Student: The target is aspartate 1-decarboxylase, the bacterial enzyme that makes beta-alanine from aspartate: MMRTLFKSKIHRATVTQADLHYVGSVTVDAALMEAADLLPGELVHIVDIDNGARLETYVIEGERGSGVIGINGAAAHLVHPGDLVILISYAQVDDAEARAFVPRVVHVDADNRIVALGSDASAPVPGSRTERSPQAVVAGG
The starting binder is a minibinder of 66 residues: SEPSFEELFQMLENGEVTFEEFKEMVREVAENSGGRYAARAERVIRAGRRWLERYPEEYAEAAAQQ

The two are predicted to dock like this:
């Protein structure tokens, strides 16, 4: 059985440019791609925190160290410069491998420079179970 | 009516405003909203600064066409 699992995300990055006249894609700083295990042409989901827009597109490589998050094509109607976004990738993972699968979370600053990578192999998912554990009180077991 | 952050960014890209004018206008929009969008406004300003620093020739060409 194959499972679709959260593979990586670039969490709360700032969109740096948007251009309707480019072919539909998202341009991402190569350093961010490397940290998030994203290849050129790879499918990503984009969630816009400021307006709730959700879309999917493919990644193209941007200048390393630039901090670029460039929204290209029709998506520029929905996602605008200055918006906070989450870029999310998924993997198709065999059930046996899925049970030990560890996602990557890339945390960035206001210039989209990496400030933390989410968890090591033993750490909980970003957002900490401590933050979510108070919600488990209402689950009733 | 008051322009959106998106419209202000387009005005910067089109050379219709200088960066100082853009910054002032973005902050005014945020102030007129009771500060609700202050953090977003600063992100928009930062994005405009980055765009201008990376594409100064594109800006100069657009501004010359105004």
């Amino acid at each position: 059985m194959m499972r679709t699992l959260f593979k990586s995300k670039i969490h709360r990055a700032t969109v740096t440019q948007a251009d309707l006249h480019y072919v539909g894609s998202v341009t991402v700083d190569a350093a961010l791609m490397e940290a998030a295990d994203l290849l050129p042409g790879e499918l990503v989901h984009i969630v816009d925190i400021d307006n709730g827009a959700r879309l999917e597109t493919y990644v193209i490589e941007g200048e390393r160290g630039s901090g670029v998050i460039g929204i290209n094509g029709a998506a520029a109607h929905l996602v605008h410069p200055g918006d906070l976004v989450i870029l999310i990738s998924y993997a198709q993972v065999d059930d046996a491998e899925a049970r030990a699968f560890v996602p990557r979370v890339v945390h960035v600053d206001a210039d989209n420079r990496i400030v933390a990578l989410g968890s090591d192999a033993s750490a909980p998912v970003p957002g900490s179970r401590t933050e979510r554990s108070p919600q488990a009180v209402v689950a009733g077991g | 009516s008051e322009p959106s952050f998106e419209e202000l960014f387009q005005m910067l890209e089109n050379g219709e405003v200088t960066f100082e004018e853009f910054k002032e206008m973005v902050r005014e929009v945020a102030e007129n909203s009771g500060g609700r969008y202050a953090a977003r406004a600063e992100r928009v300003i930062r994005a405009g600064r980055r765009w201008l620093e990376r594409y100064p020739e594109e800006y100069a060409e657009a501004a010359a066409q105004q």
Where on the target does it sit?

Tutor: On a patch built from strands and loops. The strand residues are Val15, Gln17, Ala18, Asp19, Gly82, Asp83 and Leu84; the loops add Thr16, Tyr22, Asp50, Ser66, Val68, His80, Pro81, Ala110, Asp111 and Arg113. Several of these are acidic. The binder's helix 3 faces them with a row of arginines: Arg40 pairs with the target's Asp83, Arg43 with Asp50, and Arg46 and Arg50 with Asp111. On helix 1, the binder's Glu6 meets the target's His80 and Phe9 rests on Pro81. Every structure here is computed, and so is every rise, fall or tie in binding; none of it is measured.

Student: Start with R43H. Arg43, on helix 3, forms a salt bridge with the target's Asp50, hydrogen-bonds to the backbone of Gly82, and packs against Thr14, Gly82 and Leu84. Does the replacement make this a weaker binder of the target?

Tutor: Yes, a much weaker one, by prediction, so the incumbent remains the starting design. The model doesn't settle His43 into a reliable position, so its new contacts can't be read. A likely reason is that histidine is shorter than arginine and mostly uncharged at neutral pH, making it a poor partner for Asp50.

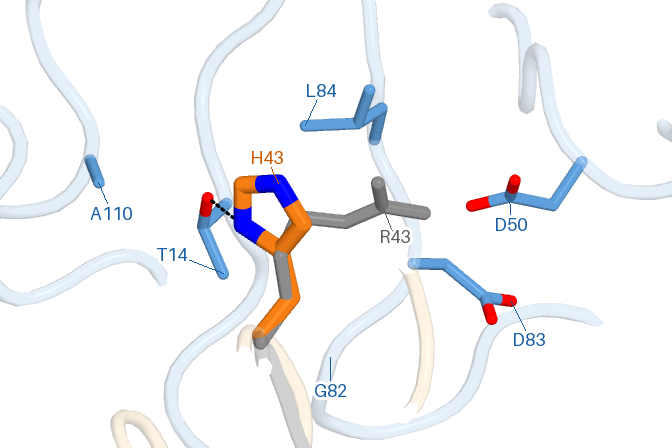
R43H, with the binder's old Arg43 in gray, the new His43 in orange, and target residues including Asp50, Gly82 and Leu84 in blue. These views use one predicted model apiece and draw its polar contacts as dashes; the discussion ignores those that don't recur across predictions.

Student: Now R40A, also on helix 3. Arg40 packs on the target's Asp50 and forms a salt bridge with Asp83. Does losing that side chain improve complementarity at the interface?

Tutor: No, binding is predicted to worsen, and the incumbent stays. Ala40 has no dependable modelled placement either. Still, alanine has neither charge nor length, so the salt bridge to Asp83 can't survive, which probably accounts for the loss.

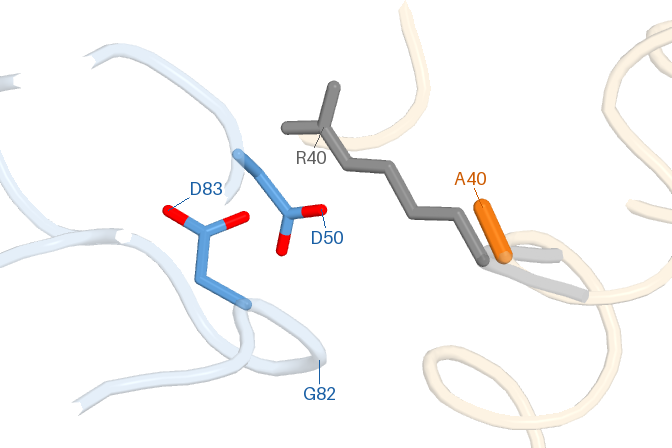
R40A, shown with the target's Asp50, Gly82 and Asp83.

Student: On helix 1, E13K reverses a charge. Glu13 makes only slight contact with the target's Ala18. Does the mutant become a better binder?

Tutor: No, it's predicted to be no different, and the incumbent is kept. Yet the new contacts look attractive: Lys13 hydrogen-bonds to the backbone of Ala18 and forms a salt bridge with Asp19, while the binder's Trp51 now packs on the target's Gln17. The contacts don't explain why this brings no gain.

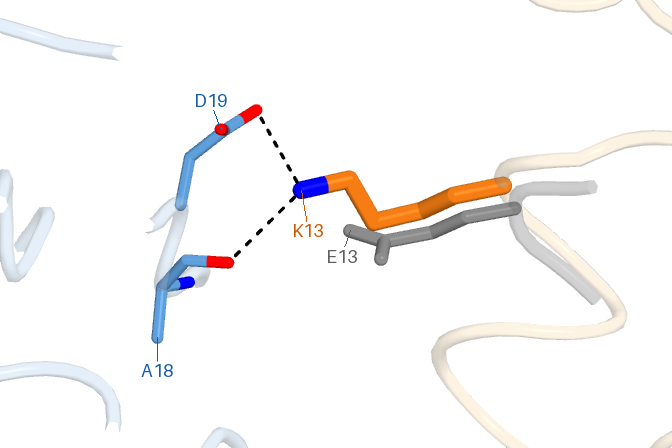
E13K, shown with the target's Ala18 and Asp19.

Student: Next a double mutant, R43M/R54Q, both on helix 3. Arg43 has the contacts we listed, and Arg54 forms a salt bridge with the target's Glu63. Up, down, or flat?

Tutor: Down, and steeply, in the predictions; the incumbent is unchanged. Neither new side chain has a trustworthy position. Methionine is uncharged, so Asp50 loses its partner, and glutamine can't form a salt bridge with Glu63. The pair is tested together, so the fall can't be divided between them.

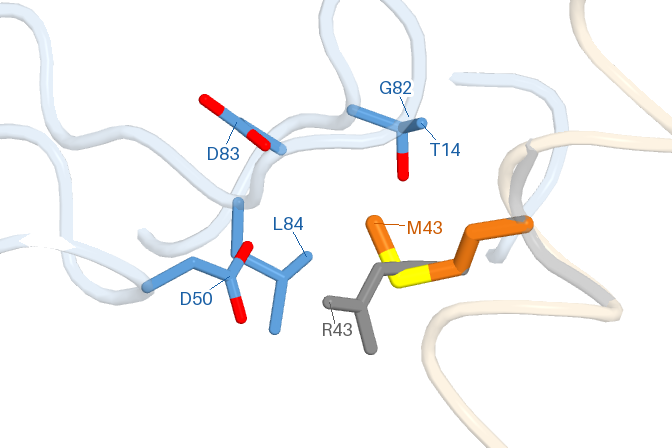
R43M from the double mutant, laid onto the earlier design's pose, with the target's Thr14, Asp50, Gly82, Asp83 and Leu84.

Student: Another pair: E6P/R54N. Glu6, on helix 1, packs on the target's His80 and hydrogen-bonds to it; Arg54 still has its salt bridge with Glu63. Is this mutant a weaker binder?

Tutor: No, a stronger one, by prediction. It becomes the incumbent, so Pro6 and Asn54 carry forward. Pro6 keeps the packing on His80 but not the hydrogen bond, and Asn54 only grazes the target's Ser66 and Val68. The binder's Trp51 gains packing on Gln17. On paper two polar contacts are lost, so the contacts don't account for the gain, and neither replacement can claim it alone.

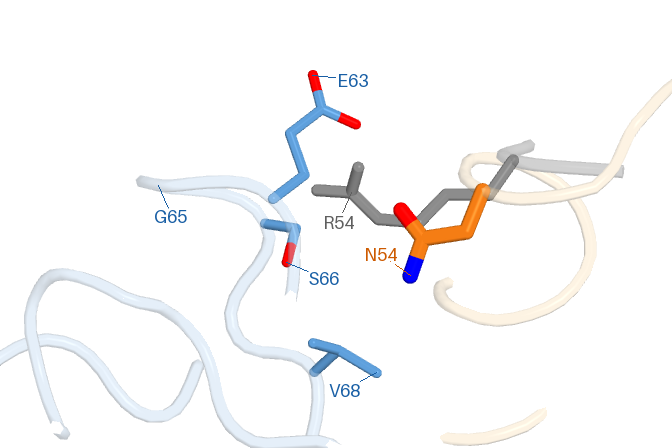
R54N from the double mutant, shown with the target's Glu63, Gly65, Ser66 and Val68.

Student: Back to position 13 with E13Q, on the new incumbent. Glu13 sits near the target's Asp19, negative beside negative. Does glutamine improve complementarity?

Tutor: Yes, predicted binding improves, and Gln13 joins the incumbent. It hydrogen-bonds to the backbone of Ala18. Removing the like-charge clash while gaining that bond plausibly helps. It can't be the whole story, since lysine also removes the clash and comes out level, though against the earlier incumbent.

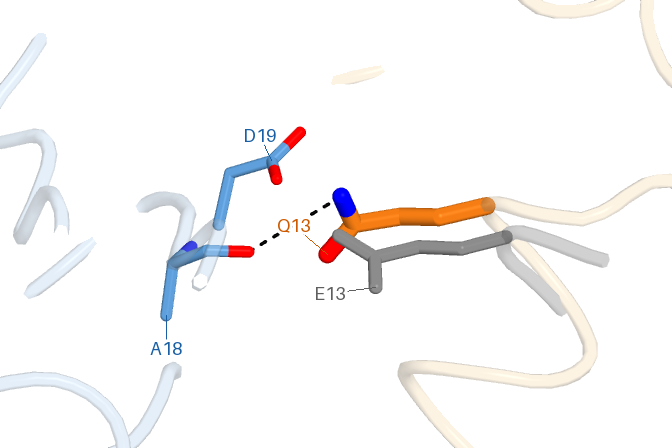
E13Q, shown with the target's Ala18 and Asp19.

Student: What about E58I, on helix 4? Glu58 touches the target's Tyr22 only lightly. Does the replacement make a better binder?

Tutor: No, it's predicted to be no different, and Glu58 stays in the incumbent. Ile58 finds no steady contact with the target. Swapping a faint contact for none fits a flat result.

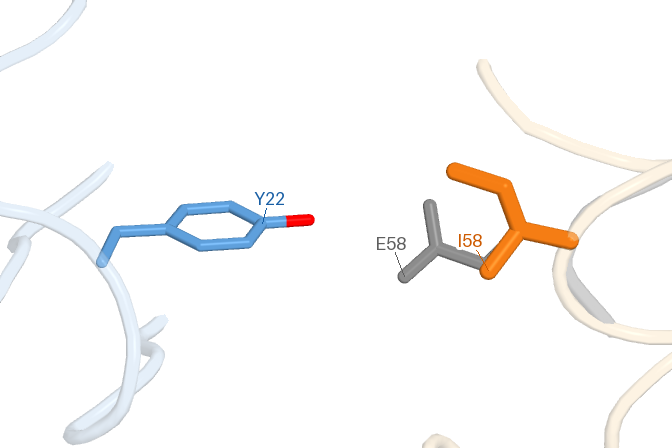
E58I, shown with the target's Tyr22.

Student: Let me return to Arg43 with R43L. In the present incumbent it keeps the salt bridge with Asp50, the hydrogen bond to the backbone of Gly82, and packing on Gly82 and Leu84. Up, down, or flat?

Tutor: Far down, by prediction, and the incumbent holds. The model gives Leu43 no clear placement. Leucine could offer greasy packing, but it has no charge for Asp50 and no polar group for Gly82, which is the likely cost.

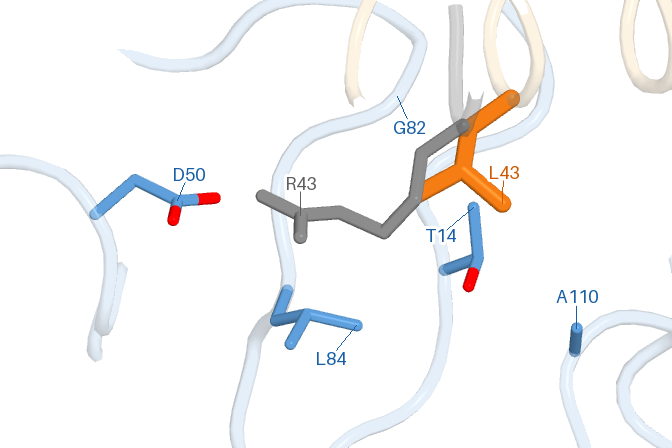
R43L, shown with the target's Thr14, Asp50, Gly82, Leu84 and Ala110.

Student: Now R40Q/R46K, two helix 3 positions at once. Arg40 has its salt bridge with the target's Asp83; Arg46 packs on Ala110 and forms a salt bridge with Asp111. Is the result a weaker binder?

Tutor: Yes, a much weaker one in the predictions, so both arginines stay. Gln40 still hydrogen-bonds to Asp83 but carries no charge, while Lys46 retains both the packing and the salt bridge. The visible loss is therefore at position 40, though the two are never separated, and a hidden cost at 46 remains possible.

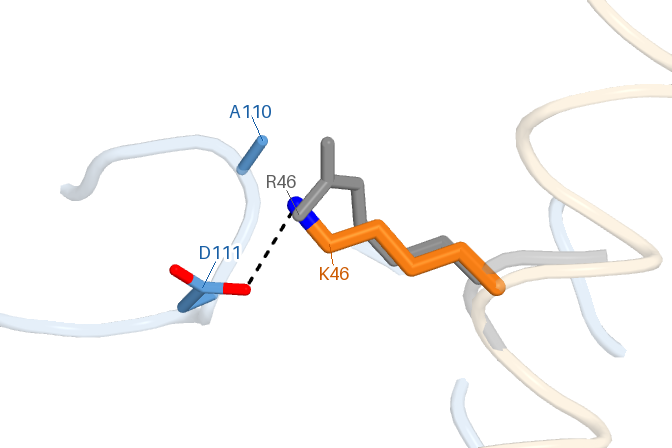
R46K from the double mutant, shown with the target's Ala110 and Asp111.

Student: R43E puts a negative charge where Arg43 pairs with Asp50 and holds Gly82 and Leu84. Could that improve complementarity?

Tutor: No, binding is predicted to worsen greatly, and the incumbent is untouched. Glu43 has no reliable modelled position. The probable reason is charge: glutamate can't pair with Asp50 and would tend to repel it.

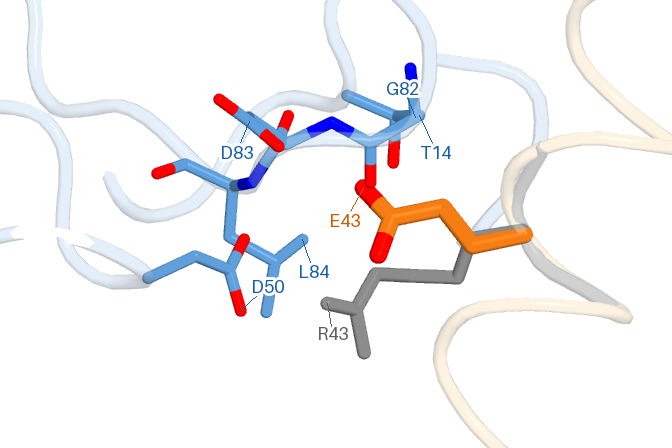
R43E, laid onto the earlier design's pose, with the target's Thr14, Asp50, Gly82, Asp83 and Leu84.

Student: Consider Q13N/Y55F. Gln13 hydrogen-bonds to the backbone of the target's Ala18; Tyr55, in a loop, packs on Gln17 and hydrogen-bonds to it. Is the mutant a better binder?

Tutor: No, a worse one, by prediction; Gln13 and Tyr55 remain. Asn13 has no steady contact, and Phe55 keeps the packing but loses the hydrogen bond. Elsewhere in the binder, Phe9 and Trp51 stop packing on Gln17, and Asn54 loses a hydrogen bond to the backbone of Ser66. Small gains, Arg40 on Asp50 and Arg43 on Thr14, don't compensate. Two lost polar contacts suit the decline, but the replacements' shares are unknown.

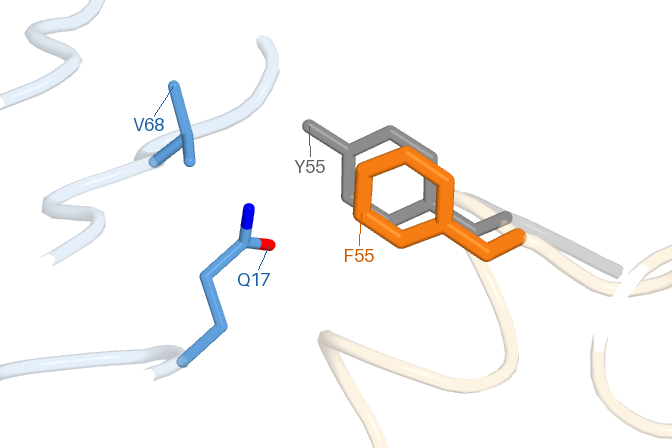
Y55F from the double mutant, shown with the target's Gln17 and Val68.

Student: N54W is a big change in size. Asn54 hydrogen-bonds to the backbone of the target's Ser66. Up, down, or flat?

Tutor: Down, in the predictions, and Asn54 stays. Trp54 packs on the target's Glu63, Gly65 and Ser66 but gives up that hydrogen bond. Other contacts shift too: the binder's Arg40 trades its salt bridge with Asp83 for one with Asp50, Ala47 leaves Pro81, and Arg50 loses its hydrogen bond to the backbone of Asp111. Perhaps the bulky ring adds surface at the expense of better-placed neighbors.

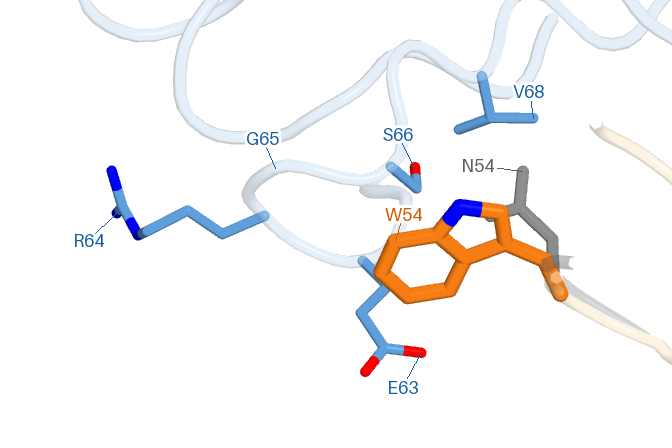
N54W, shown with the target's Glu63, Arg64, Gly65, Ser66 and Val68.

Student: With R40H, Arg40's salt bridge to the target's Asp83 is at stake again. Does histidine make a weaker binder?

Tutor: Yes, weaker, by prediction, and Arg40 holds its place in the incumbent. His40 packs on Asp50 and hydrogen-bonds to Asp83, so contact persists. What it probably lacks is a dependable positive charge.

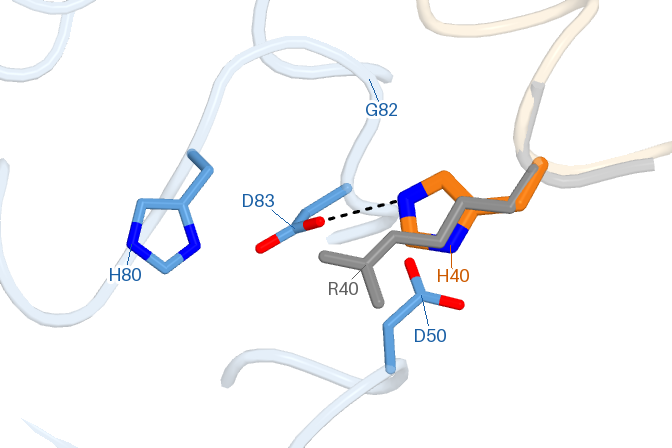
R40H, shown with the target's Asp50, His80, Gly82 and Asp83.

Student: And R43N, a small polar residue in place of the arginine that reaches Asp50, Gly82 and Leu84? Does that improve complementarity?

Tutor: No, predicted binding worsens by a wide margin, and the incumbent keeps Arg43. Asn43 packs on Gly82 and nothing more; the binder's Asn54 also loses its hydrogen bond to Ser66. Asparagine is polar but short and uncharged, so it likely can't replace what arginine does here.

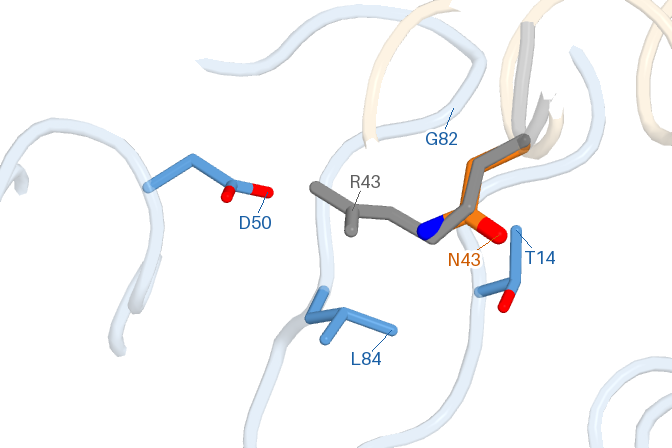
R43N, shown with the target's Thr14, Asp50, Gly82 and Leu84.

Student: R40K keeps the charge but changes the side chain. Arg40 pairs with the target's Asp83. Is this a better binder?

Tutor: Yes, it's predicted to be, and Lys40 enters the incumbent. It forms salt bridges with both Asp50 and Asp83, and packs on those two and Gly82. One positive charge serving two acids is a reasonable explanation.

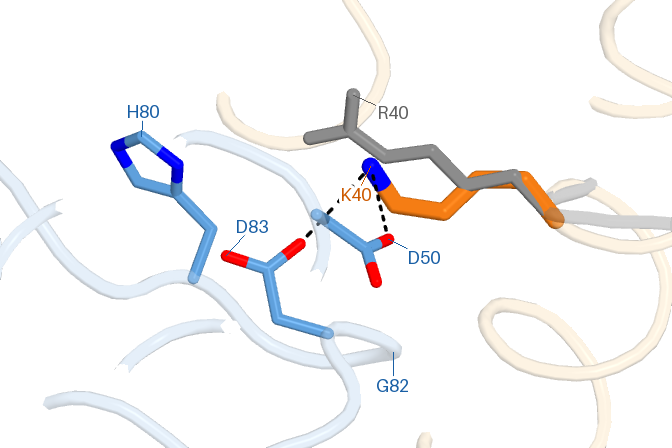
R40K, shown with the target's Asp50, His80, Gly82 and Asp83.

Student: Finally for helix 4, E58R. Glu58 again has only its light touch on the target's Tyr22. Up, down, or flat?

Tutor: Up, by prediction, and Arg58 becomes part of the incumbent. It forms a salt bridge with the target's Asp19 and hydrogen-bonds to Tyr22. A positive side chain near an acid probably turns an idle position into a useful one.

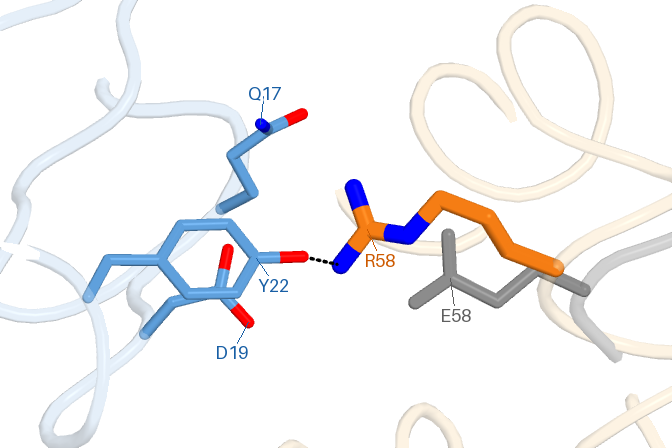
E58R, shown with the target's Gln17, Asp19 and Tyr22.

Student: Which design stands as the best overall, and how does it compare with the start?

Tutor: This last incumbent, carrying E6P, E13Q, R40K, R54N and E58R. It's predicted to bind far better than the starting design.
The best design: SEPSFPELFQMLQNGEVTFEEFKEMVREVAENSGGRYAAKAERVIRAGRRWLENYPERYAEAAAQQ

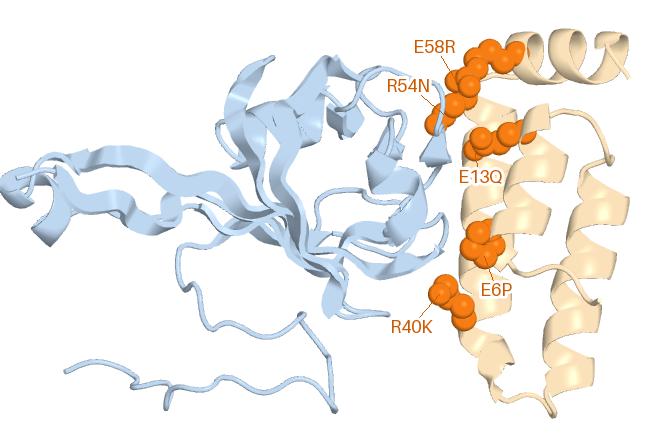
The whole complex, with the target in pale blue, the binder in pale orange, and the side chains that differ from the start as orange spheres.

Student: So what does this target want from a binder?

Tutor: Above all, the predictions favor positive charge facing its acids. Position 43 is the clearest case: it wants arginine, for Asp50, Gly82 and Leu84 together. Histidine, leucine, glutamate and asparagine each cost a great deal there, and methionine falls just as far alongside a second change. Position 40 wants a full positive charge, with lysine favored over arginine; alanine and histidine weaken it, and glutamine does badly in a pair. Position 58 gains from arginine, near Asp19 and Tyr22, but not from isoleucine.

Charge isn't a universal cure, though. Position 13 favors neutral glutamine, while lysine brings no gain despite its salt bridge. Asparagine there looks too short, a lesson blurred by the accompanying Y55F. At 54, asparagine is preferred to tryptophan, but its advantage over arginine is uncertain because it arrives with Pro6.

Arg46 and Arg50 at Asp111, Phe9 at Pro81, Ala47 at Thr16, and Trp51 and Tyr55 at Gln17 complete the modelled interface. Their importance is less certain: 46 and 55 change only in pairs, and the others never change. What to avoid is clearer: don't remove the positive charge at 40 or 43, and don't assume that extra bulk or one more contact means stronger predicted binding.